# Mutating a minibinder against biotin carboxyl carrier protein

The binder covered a patch of loops and short strands on its target, the biotin carboxyl carrier protein of acetyl-CoA carboxylase from Alphaproteobacteria. This surface offered nonpolar side chains, exposed backbone groups and charges of both signs.

Target sequence: MSHEVDSDLVRRLAALLEETGLGELEYATNDWKIRVARPTSTPAAPPIPKLTNTDLPSSESDMEEAIPKYQDDQILKSPMVGTAYLTPDPSSPPFVNIGDAVKQGDTVIIIEAMKVMNPISAHKSGIVKEILVKASEPVEFDQWLLVIE

Starting binder, 92 residues: SFLLRLRIRRMKKFIRREIKALDKMSLEDARENIVFIMYNAHRFLKENGGPKKVRRKVMKKIREINRIGRENDNPSMIEEVKKVFRKIIKIL

Predicted structure:
Amino acid sequence: MSHEVDSDLVRRLAALLEETGLGELEYATNDWKIRVARPTSTPAAPPIPKLTNTDLPSSESDMEEAIPKYQDDQILKSPMVGTAYLTPDPSSPPFVNIGDAVKQGDTVIIIEAMKVMNPISAHKSGIVKEILVKASEPVEFDQWLLVIE
Amino acid sequence: SFLLRLRIRRMKKFIRREIKALDKMSLEDARENIVFIMYNAHRFLKENGGPKKVRRKVMKKIREINRIGRENDNPSMIEEVKKVFRKIIKIL
């Protein structure tokens, strides 16, 4: 597995950034990630409704409710459809546990798509407050994976 | 808006070029390039908004592509995936 930058890949990403009109492109594989960006405003993620003024929390019986109490910037979301794995291999301990300190860029989850393992990095430094997916769980785009305080 | 339509046209061109390039790749390289296309299509929709119905339809097709790649270990996977990407182009 290579950890060196491929200049042809970087040129492809830069050309695609220009061609698509996107502000930022990121390409990730099992063991490396390349991001190219233009100095432009990043489009905001869709806001998650915040329960700021409710007399009643959700009254759904015995179910884990949506997590509206978390700020959007605390939530690590899946960048792809795939299958989540919490360990680097079946015999290893999880990348992170609730209560662990992580730094921005630390690998916290792997998402397998197209049989390609894609390491997902913490989007910020902080303490892991919750892990919202289970091992071998299918995940969707933008599905909440972790909460980092 | 005019800028959104221009960006959509460019995304369609990107997808067409990248799926054509799959014909020259090994199965393993093709899998990585397919992930590359899926990722960029998702980011395009997320950054540019667009109608909710269009986003939902494209996301459904992207899930179908992932399923095909997971279930088919033969080179025929590439042609199946290309067909679904062409449907995405029509939806956009």

The binder's second and third helices faced the target around Pro79 to Val81, Ala113 to Val116 and Glu140 to Asp142, while its first helix lay along the target's N-terminal segment. All structures and changes in binding described here were computed, and none was checked by measurement.

Each trial made two mutations in the working design, the best binder so far, and was compared with it.

## Trial 1: Arginine in place of Lys52, aspartate in place of Asn66

The binder's Lys52 had no lasting contact, while Asn66 rested against the target's Val81 and hydrogen-bonded to its Met114 backbone. Predicted binding was about the same, and the starting sequence remained the working design. Arg52 stayed free, and Asp66 lost Val81 but kept the hydrogen bond, suggesting that a similarly shaped polar residue could serve here.

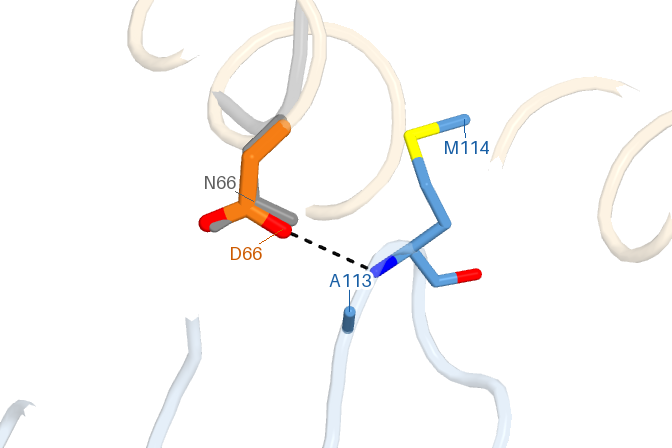
Aspartate in place of Asn66 near the target's Ala113 and Met114, with the old side chain gray, the new one orange and target residues blue. These views use one predicted model apiece and draw its polar contacts as dashes; only those that persist from model to model count as bonds in the text.

## Trial 2: Arginine in place of Lys13, tyrosine in place of Arg31

Lys13 only grazed the target's Glu19. Arg31 lay against the target's Met114 and Lys115, hydrogen-bonding to the Met114 backbone despite the nearby positive charge. The variant was a poorer predicted binder and could not be placed reliably on the target. A rigid ring may have been unable to reproduce arginine's long, flexible reach.

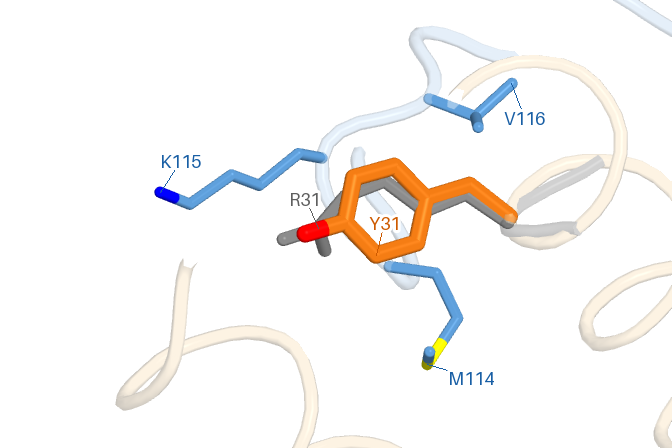
Tyrosine in place of Arg31, with the target's Met114, Lys115 and Val116.

## Trial 3: Methionine in place of Phe36, arginine in place of Asp73

Phe36 touched the target's Leu13 and Tyr27, and Asp73, in a binder loop, formed a salt bridge with the target's Lys115. This pair made a poorer predicted binder, with no dependable model of the complex. Reversing the charge opposite Lys115 probably introduced repulsion, although losing the aromatic ring could also have mattered.

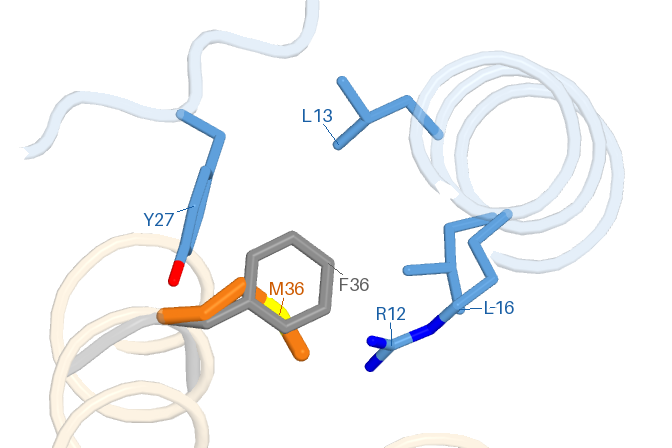
Methionine in place of Phe36, with the target's Arg12, Leu13, Leu16 and Tyr27.

## Trial 4: Glutamate in place of Asn40, lysine in place of Glu47

Both second-helix residues merely brushed the target between Leu22 and Leu25. The variant was neither a better nor a poorer predicted binder and was not kept. Neither new side chain settled against the target, and the binder moved, losing first-helix contacts with the target's Leu16 and Glu19. Those contacts apparently contributed little.

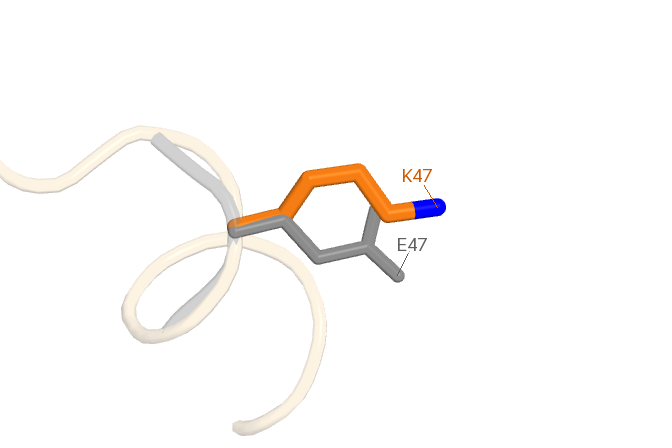
Lysine in place of Glu47, with no target residue close enough to draw.

## Trial 5: Methionine in place of Val35, histidine in place of Asn66

Val35 nestled against the target's Ala113, Met114 and Val116, and Asn66 bonded to the Met114 backbone. A poorer predicted binder resulted, and its position on the target was uncertain. Both replacements were larger, so either might have crowded this closely fitted region.

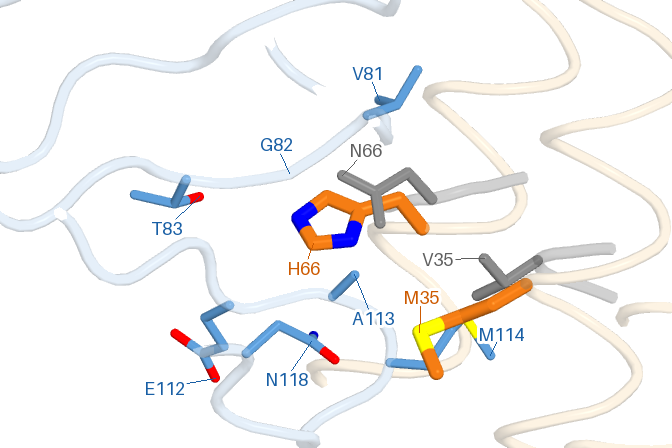
Methionine in place of Val35 and histidine in place of Asn66, with target residues including Val81, Ala113 and Met114.

## Trial 6: Lysine in place of Arg17, glutamine in place of His42

Arg17 formed a salt bridge with the target's Glu19. His42, in the second helix, leaned on the target's Phe141 and hydrogen-bonded to its Asp142. The variant was a far better predicted binder and became the working design.

Lys17 had no persistent partner, but Gln42 fitted against the target's Met80 and Phe141 and hydrogen-bonded to its Val81 backbone. As the binder resettled, its Lys46 gained contact with Phe141, while its Ile62 and Phe14 lost contact with Phe141 and Leu16, respectively. Glutamine's flexible stem and amide tip seem well suited to a backbone group among nonpolar side chains, though neither mutation was tested alone.

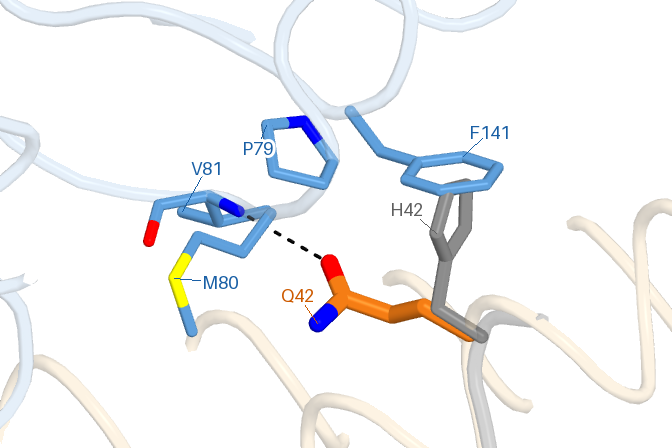
Glutamine in place of His42, with the target's Pro79, Met80, Val81 and Phe141.

## Trial 7: Leucine in place of Lys52, phenylalanine in place of Arg63

Lys52 was unengaged, whereas Arg63, in the third helix, touched the target's Val81 and paired with its Glu140. The result was a much poorer predicted binder. Leu52 remained free, and Phe63 touched both of arginine's partners but could form no salt bridge. That loss probably outweighed the contacts that the binder's Arg10 gained with the target's Gly21 and Leu22.

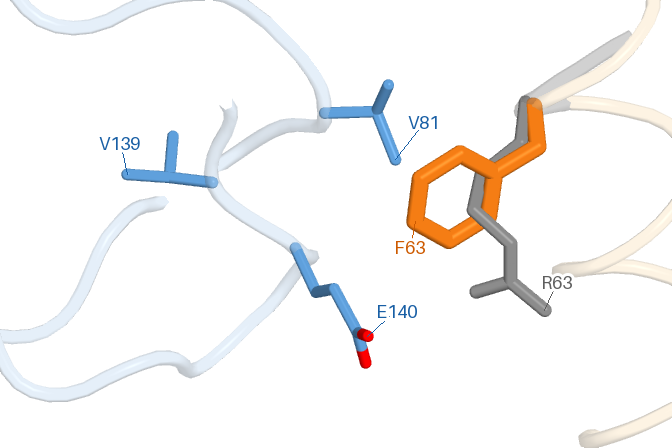
Phenylalanine in place of Arg63, with the target's Val81, Val139 and Glu140.

## Trial 8: Glutamate in place of Arg31, methionine in place of Gln42

Arg31 and Gln42 hydrogen-bonded to the target's backbone at Met114 and Val81, respectively. Replacing both gave a far poorer predicted binder, for which no convincing placement emerged. Glutamate might have been expected to suit the target's nearby Lys115, but neither new side chain could donate a hydrogen bond, a plausible reason for the decline.

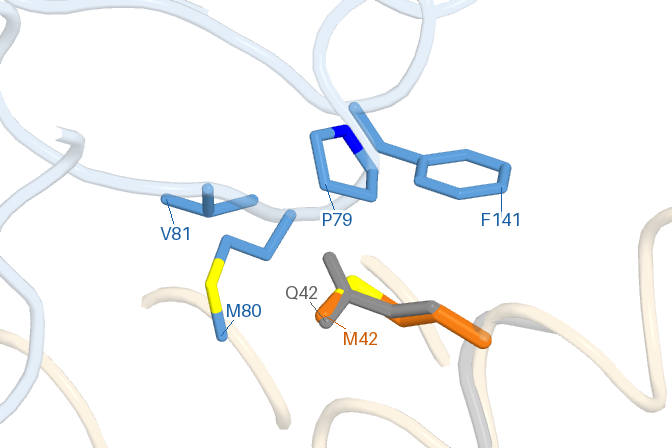
Methionine in place of Gln42, with the target's Pro79, Met80, Val81 and Phe141.

## Trial 9: Glutamine in place of Arg31, serine in place of Asn66

Both original residues hydrogen-bonded to the target's Met114 backbone. The variant proved a much poorer predicted binder and lacked a reliable bound arrangement. Both replacements were polar but shorter, and may have fallen short of that backbone.

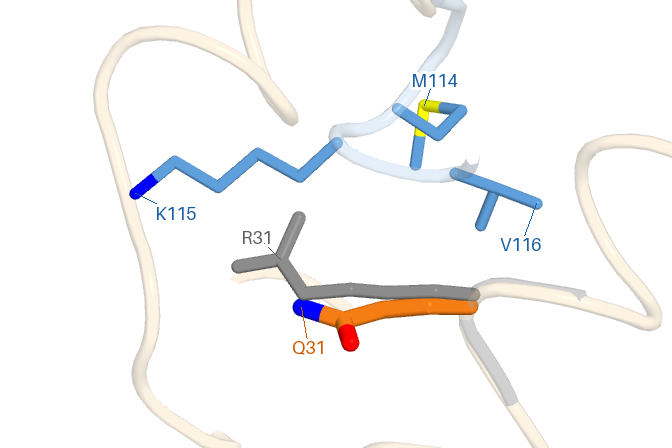
Glutamine in place of Arg31, with the target's Met114, Lys115 and Val116.

## Trial 10: Glycine in place of Arg31, glutamate in place of Lys52

Arg31 held the target's Met114 backbone and lay along its Lys115, while Lys52 had no regular partner. This too was a far poorer predicted binder, with no trustworthy placement. Glycine removed the whole side chain and tends to weaken helices, making it the likelier cause, though the charge reversal at position 52 could have contributed.

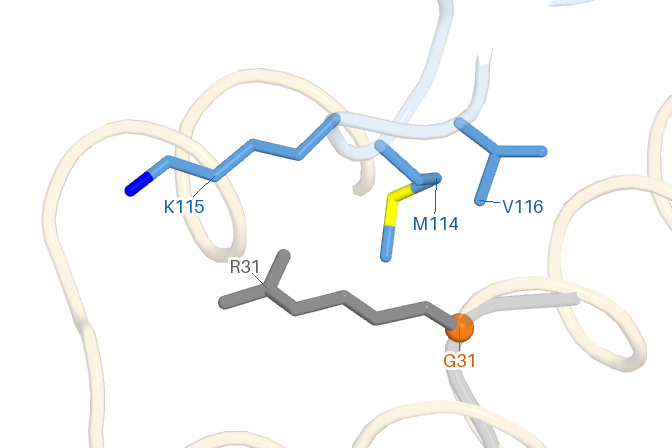
Glycine in place of Arg31, with the target's Met114, Lys115 and Val116.

## Trial 11: Isoleucine in place of Gln42, lysine in place of Glu79

Gln42 engaged the target's Met80, Val81 and Phe141, while Glu79, in the fourth helix, had no stable contact. The mutations produced a much poorer predicted binder. Lys79 stayed free, Ile42 retained only Phe141, and the binder's Arg63 slipped off Val81. A branched hydrocarbon evidently could not replace glutamine's reach and hydrogen bond.

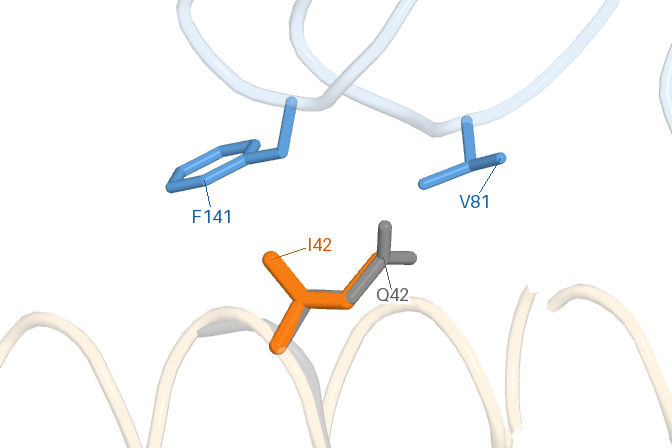
Isoleucine in place of Gln42, with the target's Val81 and Phe141.

## Trial 12: Arginine in place of Lys52, methionine in place of Arg70

In the third helix, Lys52 was free and Arg70 only skimmed the target's Lys115. The variant was a better predicted binder, and both mutations entered the working design.

Arg52 still found no partner, but after the binder adjusted, Met70 lay against the target's Glu112, Met114 and Lys115. Methionine probably supplied the gain by covering nonpolar parts of these residues and removing a positive charge near Lys115. Arg52 had also appeared in the neutral first trial, which supported this reading without proving it.

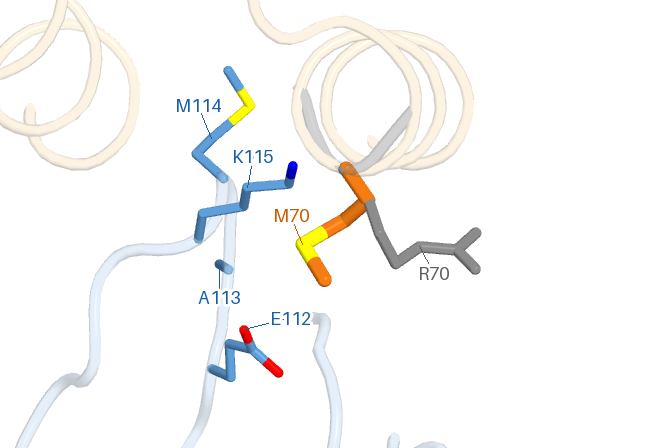
Methionine in place of Arg70, with the target's Glu112, Ala113, Met114 and Lys115.

## Trial 13: Histidine in place of Tyr39, glutamine in place of Lys46

Tyr39 rested on the target's Pro79, and Lys46 touched its Phe141 and formed a salt bridge with its Asp142. The pair yielded a far poorer predicted binder. His39 hydrogen-bonded to the target's Glu26 and Pro79 backbone, and Gln46 to Asp142. However, the salt bridge was gone, and the binder's Val35 and Gln42 lost the target's Met80. The new hydrogen bonds apparently did not compensate.

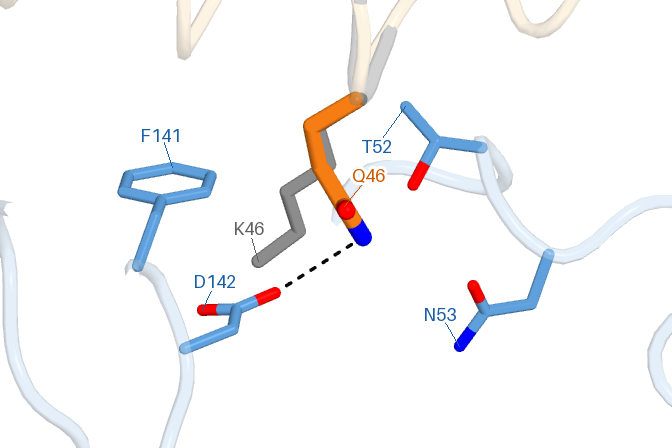
Glutamine in place of Lys46, with target residues including Phe141 and Asp142.

## Trial 14: Arginine in place of Lys24, aspartate in place of Asn40

Neither Lys24, in the first helix, nor Asn40 consistently touched the target. Predicted binding was essentially unchanged, and the working design stood. The binder shifted, but both replacements remained unengaged, consistent with positions outside the main interface.

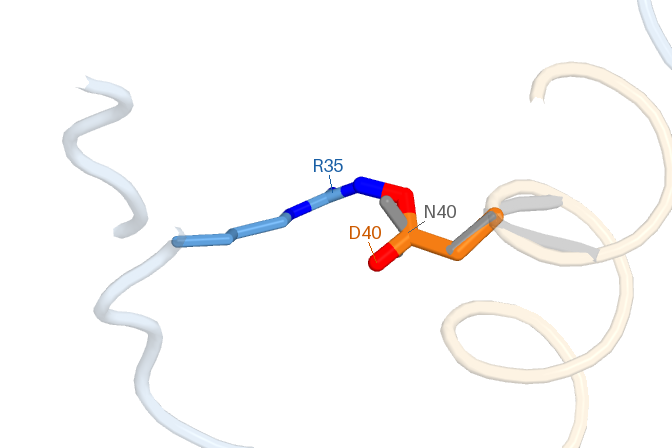
Aspartate in place of the binder's Asn40, with the target's Arg35.

## Trial 15: Valine in place of Arg31, leucine in place of Val35

Arg31 bonded to the target's Met114 backbone, and Val35 sat among its Met80, Ala113, Met114 and Val116. The variant was a much poorer predicted binder. Val31 made only glancing contact and no hydrogen bond, and Leu35 lost Met80. The binder's Glu32, Tyr39 and Gln42 also lost contacts, suggesting that the missing bond, the larger leucine or both had unseated the second helix.

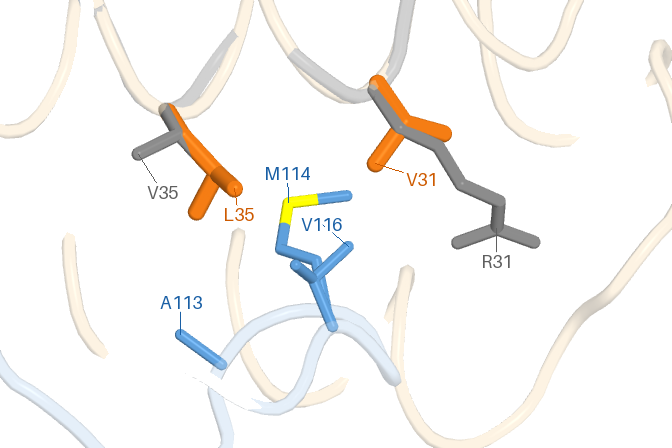
Valine in place of Arg31 and leucine in place of Val35, with the target's Ala113, Met114 and Val116.

## Trial 16: Glutamate in place of Gln42, lysine in place of Glu47

Gln42 lay against the target's Met80 and Phe141 and bonded to its Val81 backbone, while Glu47 was free. A far poorer predicted binder emerged. Lys47 gained a salt bridge with the target's Glu24, albeit near its positive Arg35, and Glu42 kept only Phe141. Glutamate matches glutamine's shape but lacks its hydrogen-bond donor, which points to the amide as the important feature.

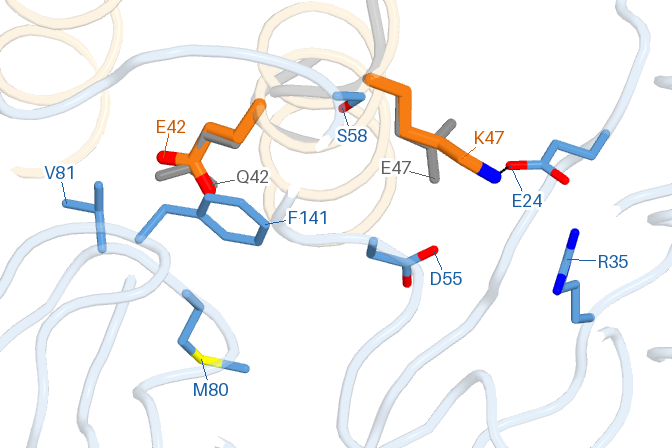
Glutamate in place of Gln42 and lysine in place of Glu47, with target residues including Glu24, Arg35, Met80, Val81 and Phe141.

## Trial 17: Serine in place of Glu18, valine in place of Met38

The binder's Glu18 no longer had a steady partner, while Met38, in the second helix, touched the target's Met114. These mutations made a much poorer predicted binder. Ser18 just brushed the target's Leu16, and Val38 was probably too short to reach Met114. Gln42 gained a bond to the target's Pro79 backbone, but contacts with its Met80 and Ala113 were lost.

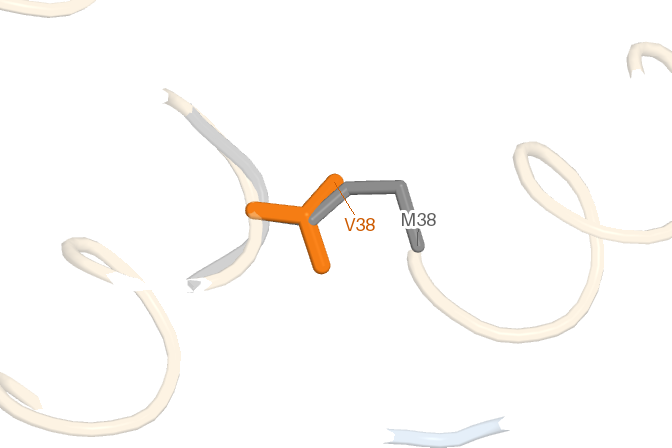
Valine in place of Met38, with no target residue close enough to draw.

## Trial 18: Arginine in place of Lys24, tryptophan in place of Glu47

Neither of these binder residues had a lasting hold on the target. The variant was a comparable predicted binder and was not adopted. Arg24 stayed free, and Trp47 touched the target's Asp55, a peripheral contact that seemed to add little.

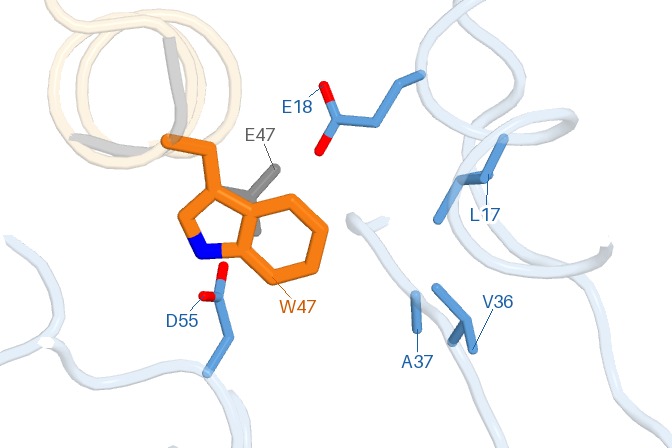
Tryptophan in place of Glu47, with target residues including Val36, Ala37 and Asp55.

## What this target wants from a binder

The best design came from trial 12 and carried Lys17, Gln42, Arg52 and Met70. It was a far better predicted binder than the starting sequence, with a confidently modelled interface.

Final sequence: SFLLRLRIRRMKKFIRKEIKALDKMSLEDARENIVFIMYNAQRFLKENGGPRKVRRKVMKKIREINRIGMENDNPSMIEEVKKVFRKIIKIL

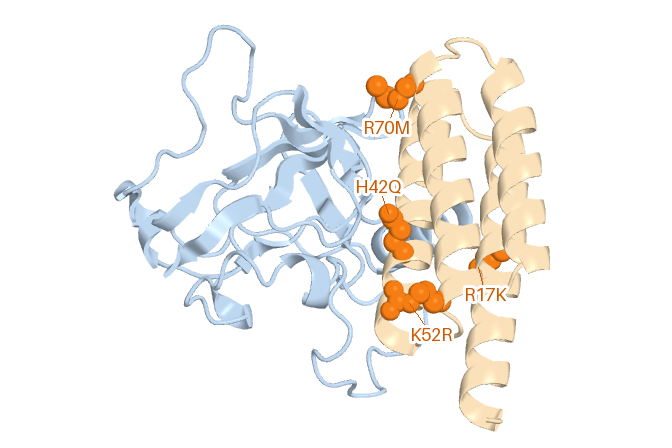
The final complex, with the target pale blue, the binder pale orange and side chains that differ from the start as orange spheres.

The predictions favored a nonpolar cover for the target's Met114, supplied by the binder's Ile34, Val35, Met38, Met70 and Met77. A compact side chain suited position 35 and long, flexible ones suited 38 and 70, while Tyr39 covered the target's Pro79.

They also favored precise hydrogen bonds to the target's backbone: Gln42 to Val81, and Arg31 and Asn66 to Met114. Every variant that replaced Arg31 or Gln42 was a poorer predicted binder, whereas position 66 tolerated aspartate. Around this center, the favored charges were complementary, with the binder's Lys46, Arg63 and Asp73 opposite the target's Asp142, Glu140 and Lys115.

Because mutations came in pairs, these preferences remain inferences. The predictions argued against removing those salt bridges, enlarging Val35, shortening Met38 or giving up the backbone bonds of Arg31 and Gln42. Changes at binder positions 24, 40 and 47, and extra contacts at the periphery, brought no predicted gain.